Target, an anti-sigma-factor antagonist from Magnetococcales: MIDFSVNDSGDTGTLVLSGGVTIQHAVQLKETLLEGISVAKRLVVNLSDLEKADLTAVQLLCAAHRSLNDKGKSLDIEGNIADAWHSAVKDSGYTGCINTNDRSGLWTGEGN

Starting binder, a nanobody numbered sequentially along its chain: EVQLVESGGGLVQAGGSLRLSCVASGIISDDSALAWYRQPPGNERDWVATIGATLAYYADSVKGRFTVSRDNAKNTLYLQMNSLEPEDTATYYCWDFDRDIWGQGTLVTVSS

Predicted starting complex, target first:
Amino acid sequence: MIDFSVNDSGDTGTLVLSGGVTIQHAVQLKETLLEGISVAKRLVVNLSDLEKADLTAVQLLCAAHRSLNDKGKSLDIEGNIADAWHSAVKDSGYTGCINTNDRSGLWTGEGN
Amino acid sequence: EVQLVESGGGLVQAGGSLRLSCVASGIISDDSALAWYRQPPGNERDWVATIGATLAYYADSVKGRFTVSRDNAKNTLYLQMNSLEPEDTATYYCWDFDRDIWGQGTLVTVSS
């Protein structure tokens, strides 16, 4: 499930990724991320209920992270990062956002 | 340089309707988010609505009563305000999210 909402101050968008988020969801995830980048100063991502992810999810979230940083905006994580995310980063070997500002270990595959 | 000019404010009775316009003097990107804020007398600016490329987002206090829209061919942002209440009295500003540019504001007064 891919769910997006804007807070009542209008500045923060929250994106919740739950269940399976894989290549089958690529169009929906991309469109939702582009909308979030457009309408919010700060994008907050919740990965705590994610059960399955793949390289596609990692690549798209990294692209969104970079796009926000280029515009002086931020991507942040709320809550815990599910093991499925760390496994997707580790299993894919994706390094596109390693060495970015990341307090959560989002891009290293090291969480648990 | 882009400038934003609001118009359409005025005095209206409670229950009435009013349509605000915001015209940009330069080119606005089709994917740039545009927003309405309002500042009630003696208070801080509050978010009213944001429109991205295709979707609109509203503060809870105006949902179902206000509609934001855009006409990119005319570089114009609109706010249709229905079922107006005295609490809607404020100076209304349009805002270009990407450029962080505000208009000068247009005053809306809703009388009982």

The site on the target spans helical residues L34, E35, I37, S38, V39 and K71, strand residues F4 and V6, and loop residues N7 to D11, A40, K41 and K73. Every structure and binding change here is computed, not measured. Each trial edits the baseline, the best binder so far.

Trial 1 is L to R at position 55 in CDR2, where the leucine packs against target E35. Following this edit, the complex shows improved predicted binding, and the variant becomes the baseline. R55 hydrogen-bonds to the backbone of target F4, and its own backbone bonds to target E35. Binder T54 also gains bonds to E35, while binder D31 loses one to target S38. Polar partners probably suit the glutamate better than leucine does.

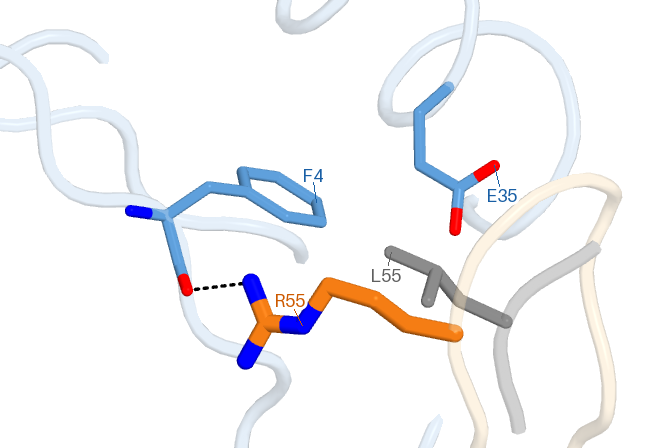
L to R at position 55 beside target F4 and E35, with the old side chain gray, the new one orange and target residues blue. Only one of the repeated predictions is pictured each time, with dashes for its possible hydrogen bonds; the description keeps to bonds found in a majority of the models.

Trial 2 is Y to S at position 57 in CDR2. The tyrosine lies against target F4, V6, E35 and V39 and hydrogen-bonds to E35. What this edit produces is far weaker predicted binding, and the baseline stays. The variant cannot be placed reliably on the target. Serine keeps a hydroxyl but is probably too short to reach E35 or cover the hydrophobic patch.

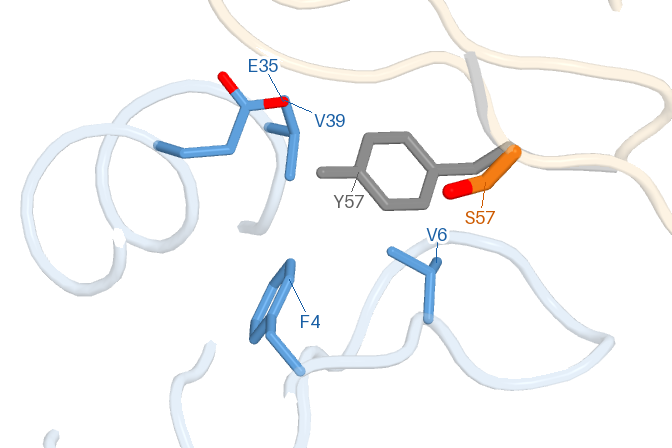
Y to S at position 57, laid onto the baseline's pose, with target F4, V6, E35 and V39.

Trial 3 is Y to V at position 57, replacing the same ring and hydrogen bond. Given this edit, the variant is expected to fall far short of the baseline in binding. Again no dependable complex emerges. Hydrophobicity alone seems insufficient without the ring's reach and breadth.

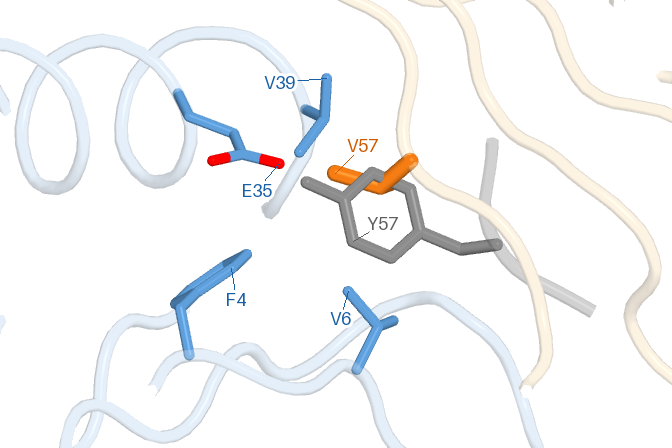
Y to V at position 57, with target F4, V6, E35 and V39.

Trial 4 is T to V at position 50 in CDR2, where the threonine rests on target V39. The mutant is predicted to bind far less avidly than the baseline, and its placement is uncertain. Valine is nearly the same shape, so the hydroxyl may matter, though the threonine's contacts with the target do not explain why.

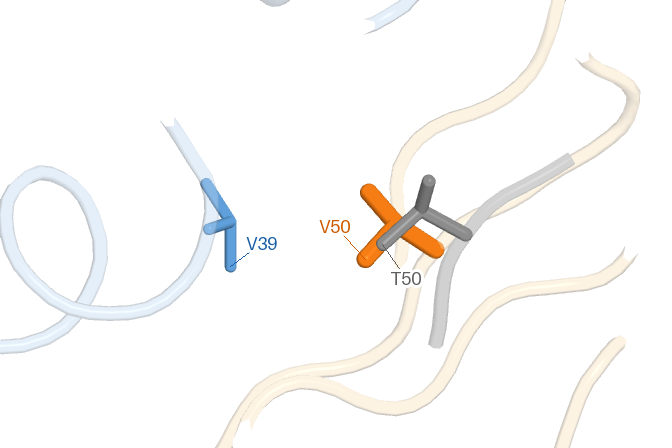
T to V at position 50, with target V39.

Trial 5 pairs T to F at position 50 with A to N at position 59, both in CDR2. T50 sits on target V39, and A59 only grazes target D8. Following these edits, the complex shows severely impaired predicted binding. The variant finds no reliable position on the target. Phenylalanine may crowd V39, but its effect cannot be separated from the asparagine's.

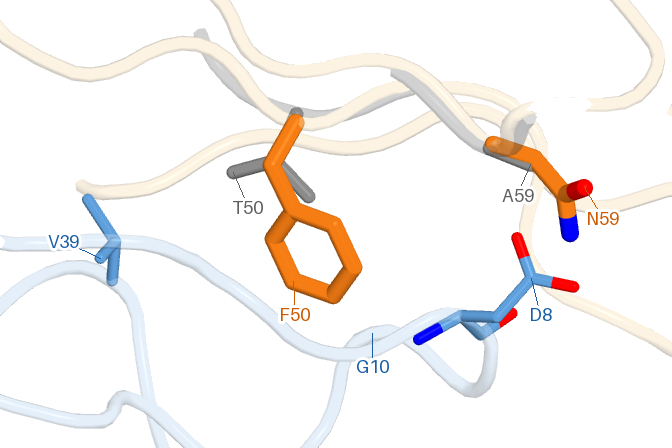
T to F at position 50 and A to N at position 59, laid onto the baseline's pose, with target D8, G10 and V39.

Trial 6 combines T to A at position 54 in CDR2 with F to I at position 97 in CDR3. T54 bonds to target E35 through both backbone and side chain, and F97 packs against target V39 and A40. What the pair produces is tighter predicted binding, and both edits carry forward. A54 keeps the backbone bond, while I97 packs against target V39 and K41 and adds a backbone bond to K41. Binder D31 regains its bond to target S38, binder A33 packs against S38, and framework Y37 bonds to the backbone of target S9. The smaller side chains may let the binder settle closer, though neither edit is tested alone.

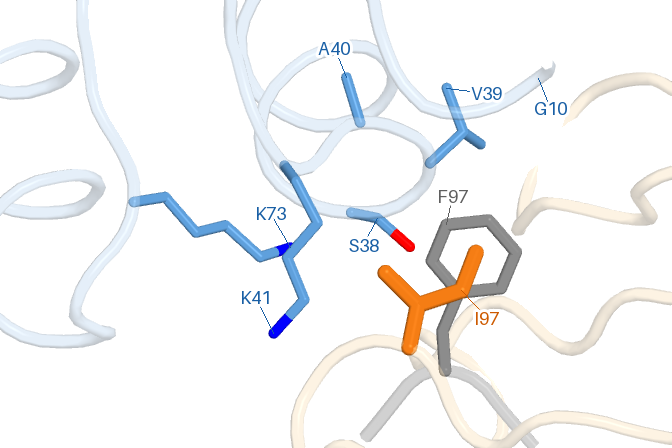
F to I at position 97, with target G10, S38, V39, A40, K41 and K73.

Trial 7 is A to P at position 59, where the alanine brushes target D8. Given this edit, the variant is expected to roughly equal the baseline in binding, and A59 stays. Proline makes the same faint contact, so it probably has little to gain or lose here.

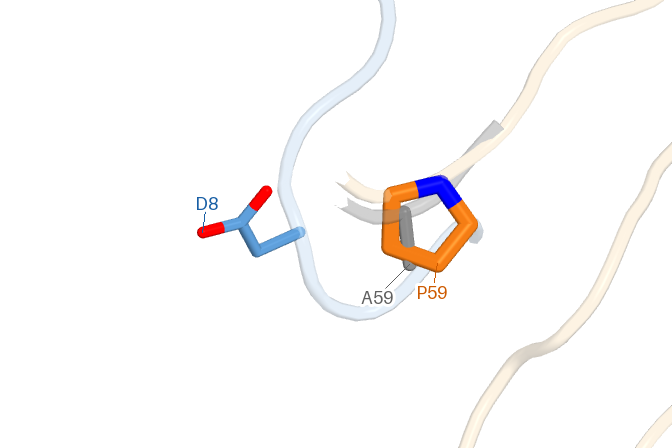
A to P at position 59, with target D8.

Trial 8 is A to I at position 53 in CDR2, where the alanine's backbone bonds to target E35. The mutant is predicted to bind more avidly and becomes the baseline. I53 keeps that bond and adds packing against target L34 and S38. Covering more of the helix apparently outweighs two lost contacts, binder W47 with target N7 and binder R55 with target F4.

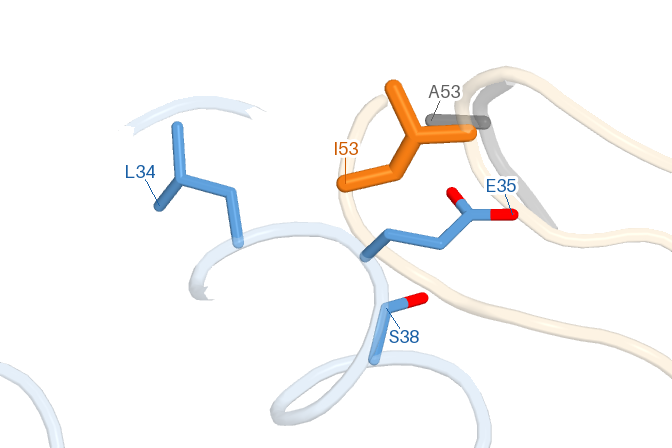
A to I at position 53, with target L34, E35 and S38.

Trial 9 is W to Y at position 95 in CDR3, where the tryptophan lies against target K41. Following this edit, the complex shows essentially unchanged predicted binding, and W95 stays. Y95 keeps the packing and adds a hydrogen bond to K41. Binder D60 gains a backbone bond to target D8, while binder Y37 loses its bond to target S9. Either ring seems able to support the lysine's long side chain.

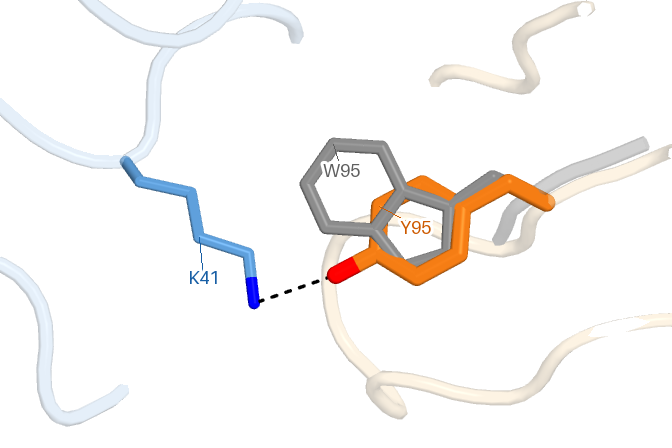
W to Y at position 95, with target K41.

Trial 10 makes S to P at position 29, S to E at position 32 and A to G at position 33 in CDR1, plus R to K at position 55. S29 has no lasting target contact, and S32 skims target S38. A33 packs against target S38 and V39 with a backbone bond to S38, and R55's backbone bonds to target E35. What these edits produce is tighter predicted binding, and all four enter the baseline. G33 trades packing for an added backbone-to-backbone bond with S38, while the other three positions keep their contacts as before. Glycine may let the loop approach the helix more closely, but the gain belongs to the group.

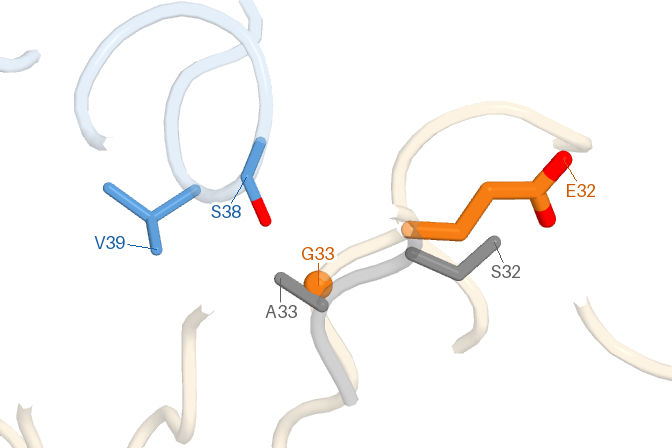
A to G at position 33 and S to E at position 32, with target S38 and V39.

Trial 11 makes T to L at position 50, I to V at position 51, A to K at position 54 and I to E at position 97. T50 packs against target V39, I51 grazes it, and A54's backbone bonds to target E35. I97 packs against target V39 and K41 and bonds to K41. Given these edits, the variant is expected to fall short of the baseline in binding. L50 and V51 keep the old contacts, and salt bridges form from K54 to target E31 and from E97 to target K73. However, position 97 leaves V39, binder Y37 loses target S9, and binder D100 loses target K41. The new charge pairs may not repay those losses.

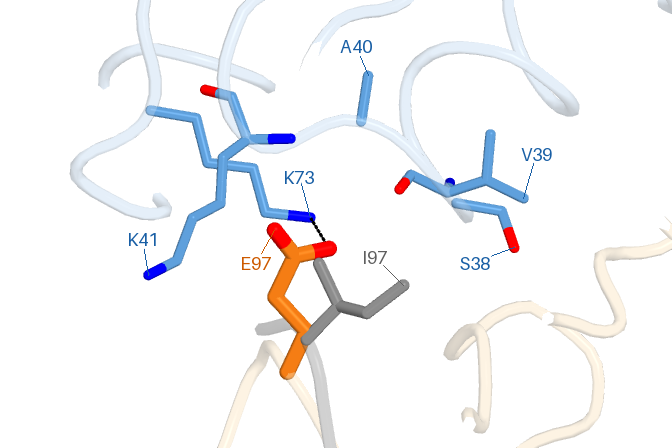
I to E at position 97, with target S38, V39, A40, K41 and K73.

Trial 12 pairs G to Y at position 33 with Y to P at position 57. G33 bonds to target S38, and Y57 covers target F4, V6, E35 and V39. The mutant is predicted to bind far less avidly than the baseline, with no trustworthy placement. Losing the ring at 57 could suffice, as in trials 2 and 3, and Y33 may also crowd the helix.

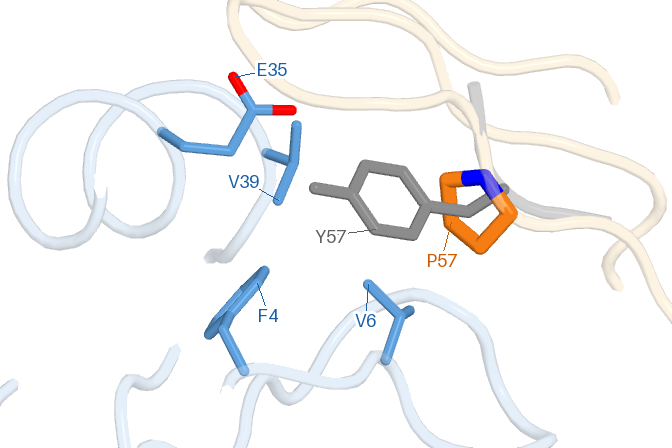
Y to P at position 57, laid onto the baseline's pose, with target F4, V6, E35 and V39.

Trial 13 makes E to Q at position 32, I to L at position 51, G to K at position 52 and W to Y at position 95. E32 lightly touches target S38, I51 target V39, and G52 target E35, S38 and V39, while W95 packs against target K41. Following these edits, the complex shows severely impaired predicted binding. No reliable arrangement emerges. Y95 alone is neutral in trial 9, and a plausible but unproven cause is K52, which puts a long side chain close to the helix.

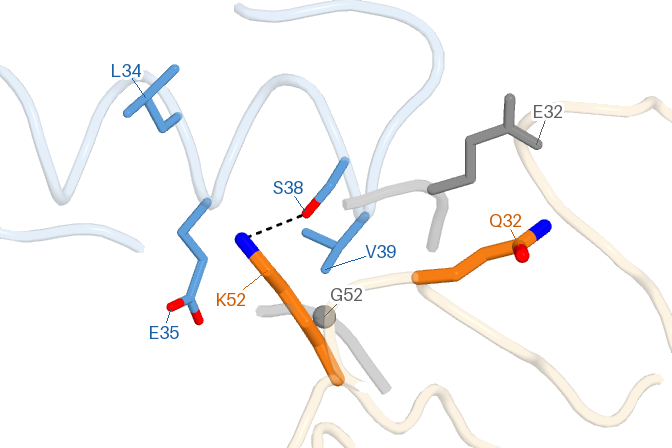
G to K at position 52 and E to Q at position 32, with target L34, E35, S38 and V39.

Trial 14 makes G to A at position 33, G to A at position 52, I to G at position 53 and A to T at position 54. G33 bonds to target S38, G52 skims the helix, I53 packs against target L34 and S38, and the backbones of 53 and 54 bond to target E35. What these edits produce is far weaker predicted binding. A33 and A52 make only faint contact, and G53 and T54 lose steady contact. Binder K55 swaps its backbone bond to E35 for a salt bridge, and binder I97 leaves target V39. Earlier baselines accommodate A33 and T54, so the changes at 52 and 53 are likelier to be loosening CDR2 from the helix.

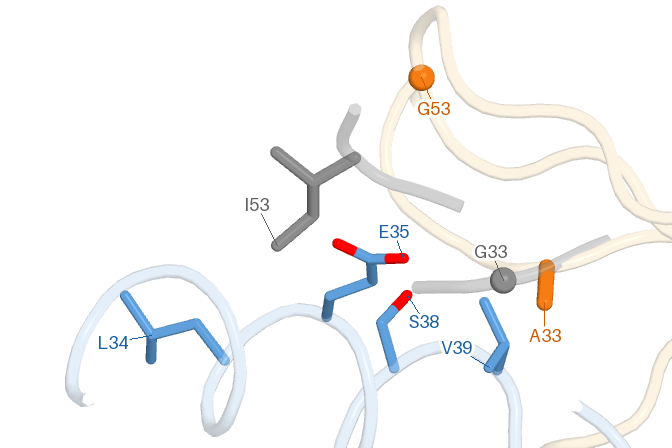
I to G at position 53 and G to A at position 33, with target L34, E35, S38 and V39.

Trial 15 makes A to P at position 54 and, in CDR3, W to R at position 95, D to I at position 98 and D to T at position 100. A54's backbone bonds to target E35, W95 and D100 pack against target K41, and D98 forms salt bridges with target K71 and K73. Given these edits, the variant is expected to fall far short of the baseline in binding. P54, lacking a backbone NH, only packs against E35. R95 pairs with target D11 but sits near the like charge of K41, I98 merely packs against K73, and T100 loses contact. Bonds from binder D31 and G33 to target S38 also disappear. A poorer charge match with the lysines probably contributes.

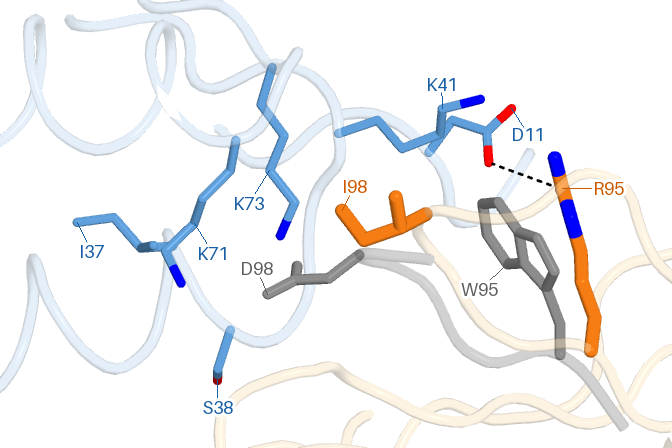
D to I at position 98 and W to R at position 95, with target D11, I37, S38, K41, K71 and K73.

Trial 16 makes E to D at position 32, I to G at position 53, K to L at position 55 and Y to F at position 57. E32 grazes target S38, I53 packs against target L34 and S38, K55's backbone bonds to target E35, and Y57 covers the hydrophobic patch while bonding to E35. The mutant is predicted to bind less avidly than the baseline. F57 still covers target F4, V6 and V39 but loses E35, and G53 keeps only its backbone bond. L55 adds packing on E35, D32 remains marginal, and binder D31 gains a salt bridge to target K71. The retained ring may preserve the complex, with the missing hydroxyl and isoleucine as likely costs.

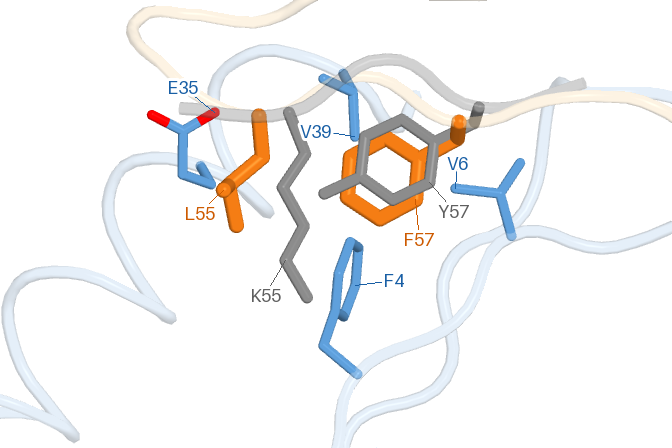
Y to F at position 57 and K to L at position 55, with target F4, V6, E35 and V39.

The best design is the trial 10 variant, which carries P29, E32, G33, I53, A54, K55 and I97. It has a confidently modelled interface and is predicted to bind far better than the start.

Its sequence: EVQLVESGGGLVQAGGSLRLSCVASGIIPDDEGLAWYRQPPGNERDWVATIGIAKAYYADSVKGRFTVSRDNAKNTLYLQMNSLEPEDTATYYCWDIDRDIWGQGTLVTVSS

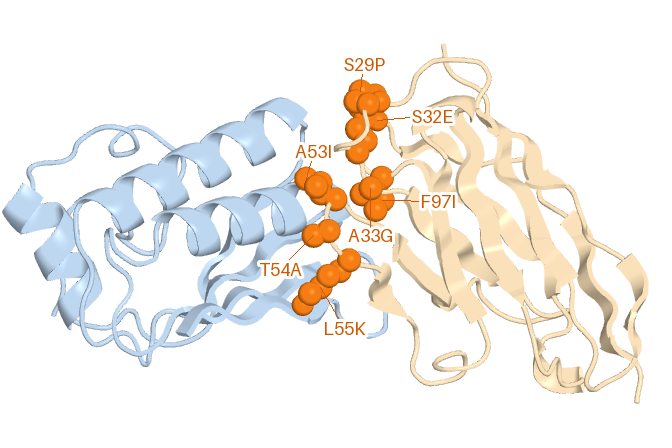
The final complex, with the target pale blue, the binder pale orange and side chains that differ from the start as orange spheres.

Against this target, the predictions favor tyrosine at binder position 57, covering target F4, V6 and V39 and bonding to E35, with threonine at 50 also on V39. They favor isoleucine at 53 against target L34 and S38, and backbones at 53 to 55 free to bond to target E35, with lysine or arginine at 55. Glycines at 33 and 52 appear to suit the close approach to the helix, although neither is tested alone. Around target K41, K71 and K73, the preferred CDR3 has an aromatic residue at 95, isoleucine at 97 and aspartate at 98. Framework W47 and Y37 hold the stretch from target V6 to G10 in the best design, though neither is varied. The changes to avoid are removing the ring at 57, replacing T50, and probably adding bulk at 33 or 52, proline at 54 or positive charge near target K41. New salt bridges do not rescue variants that give up existing packing and hydrogen bonds.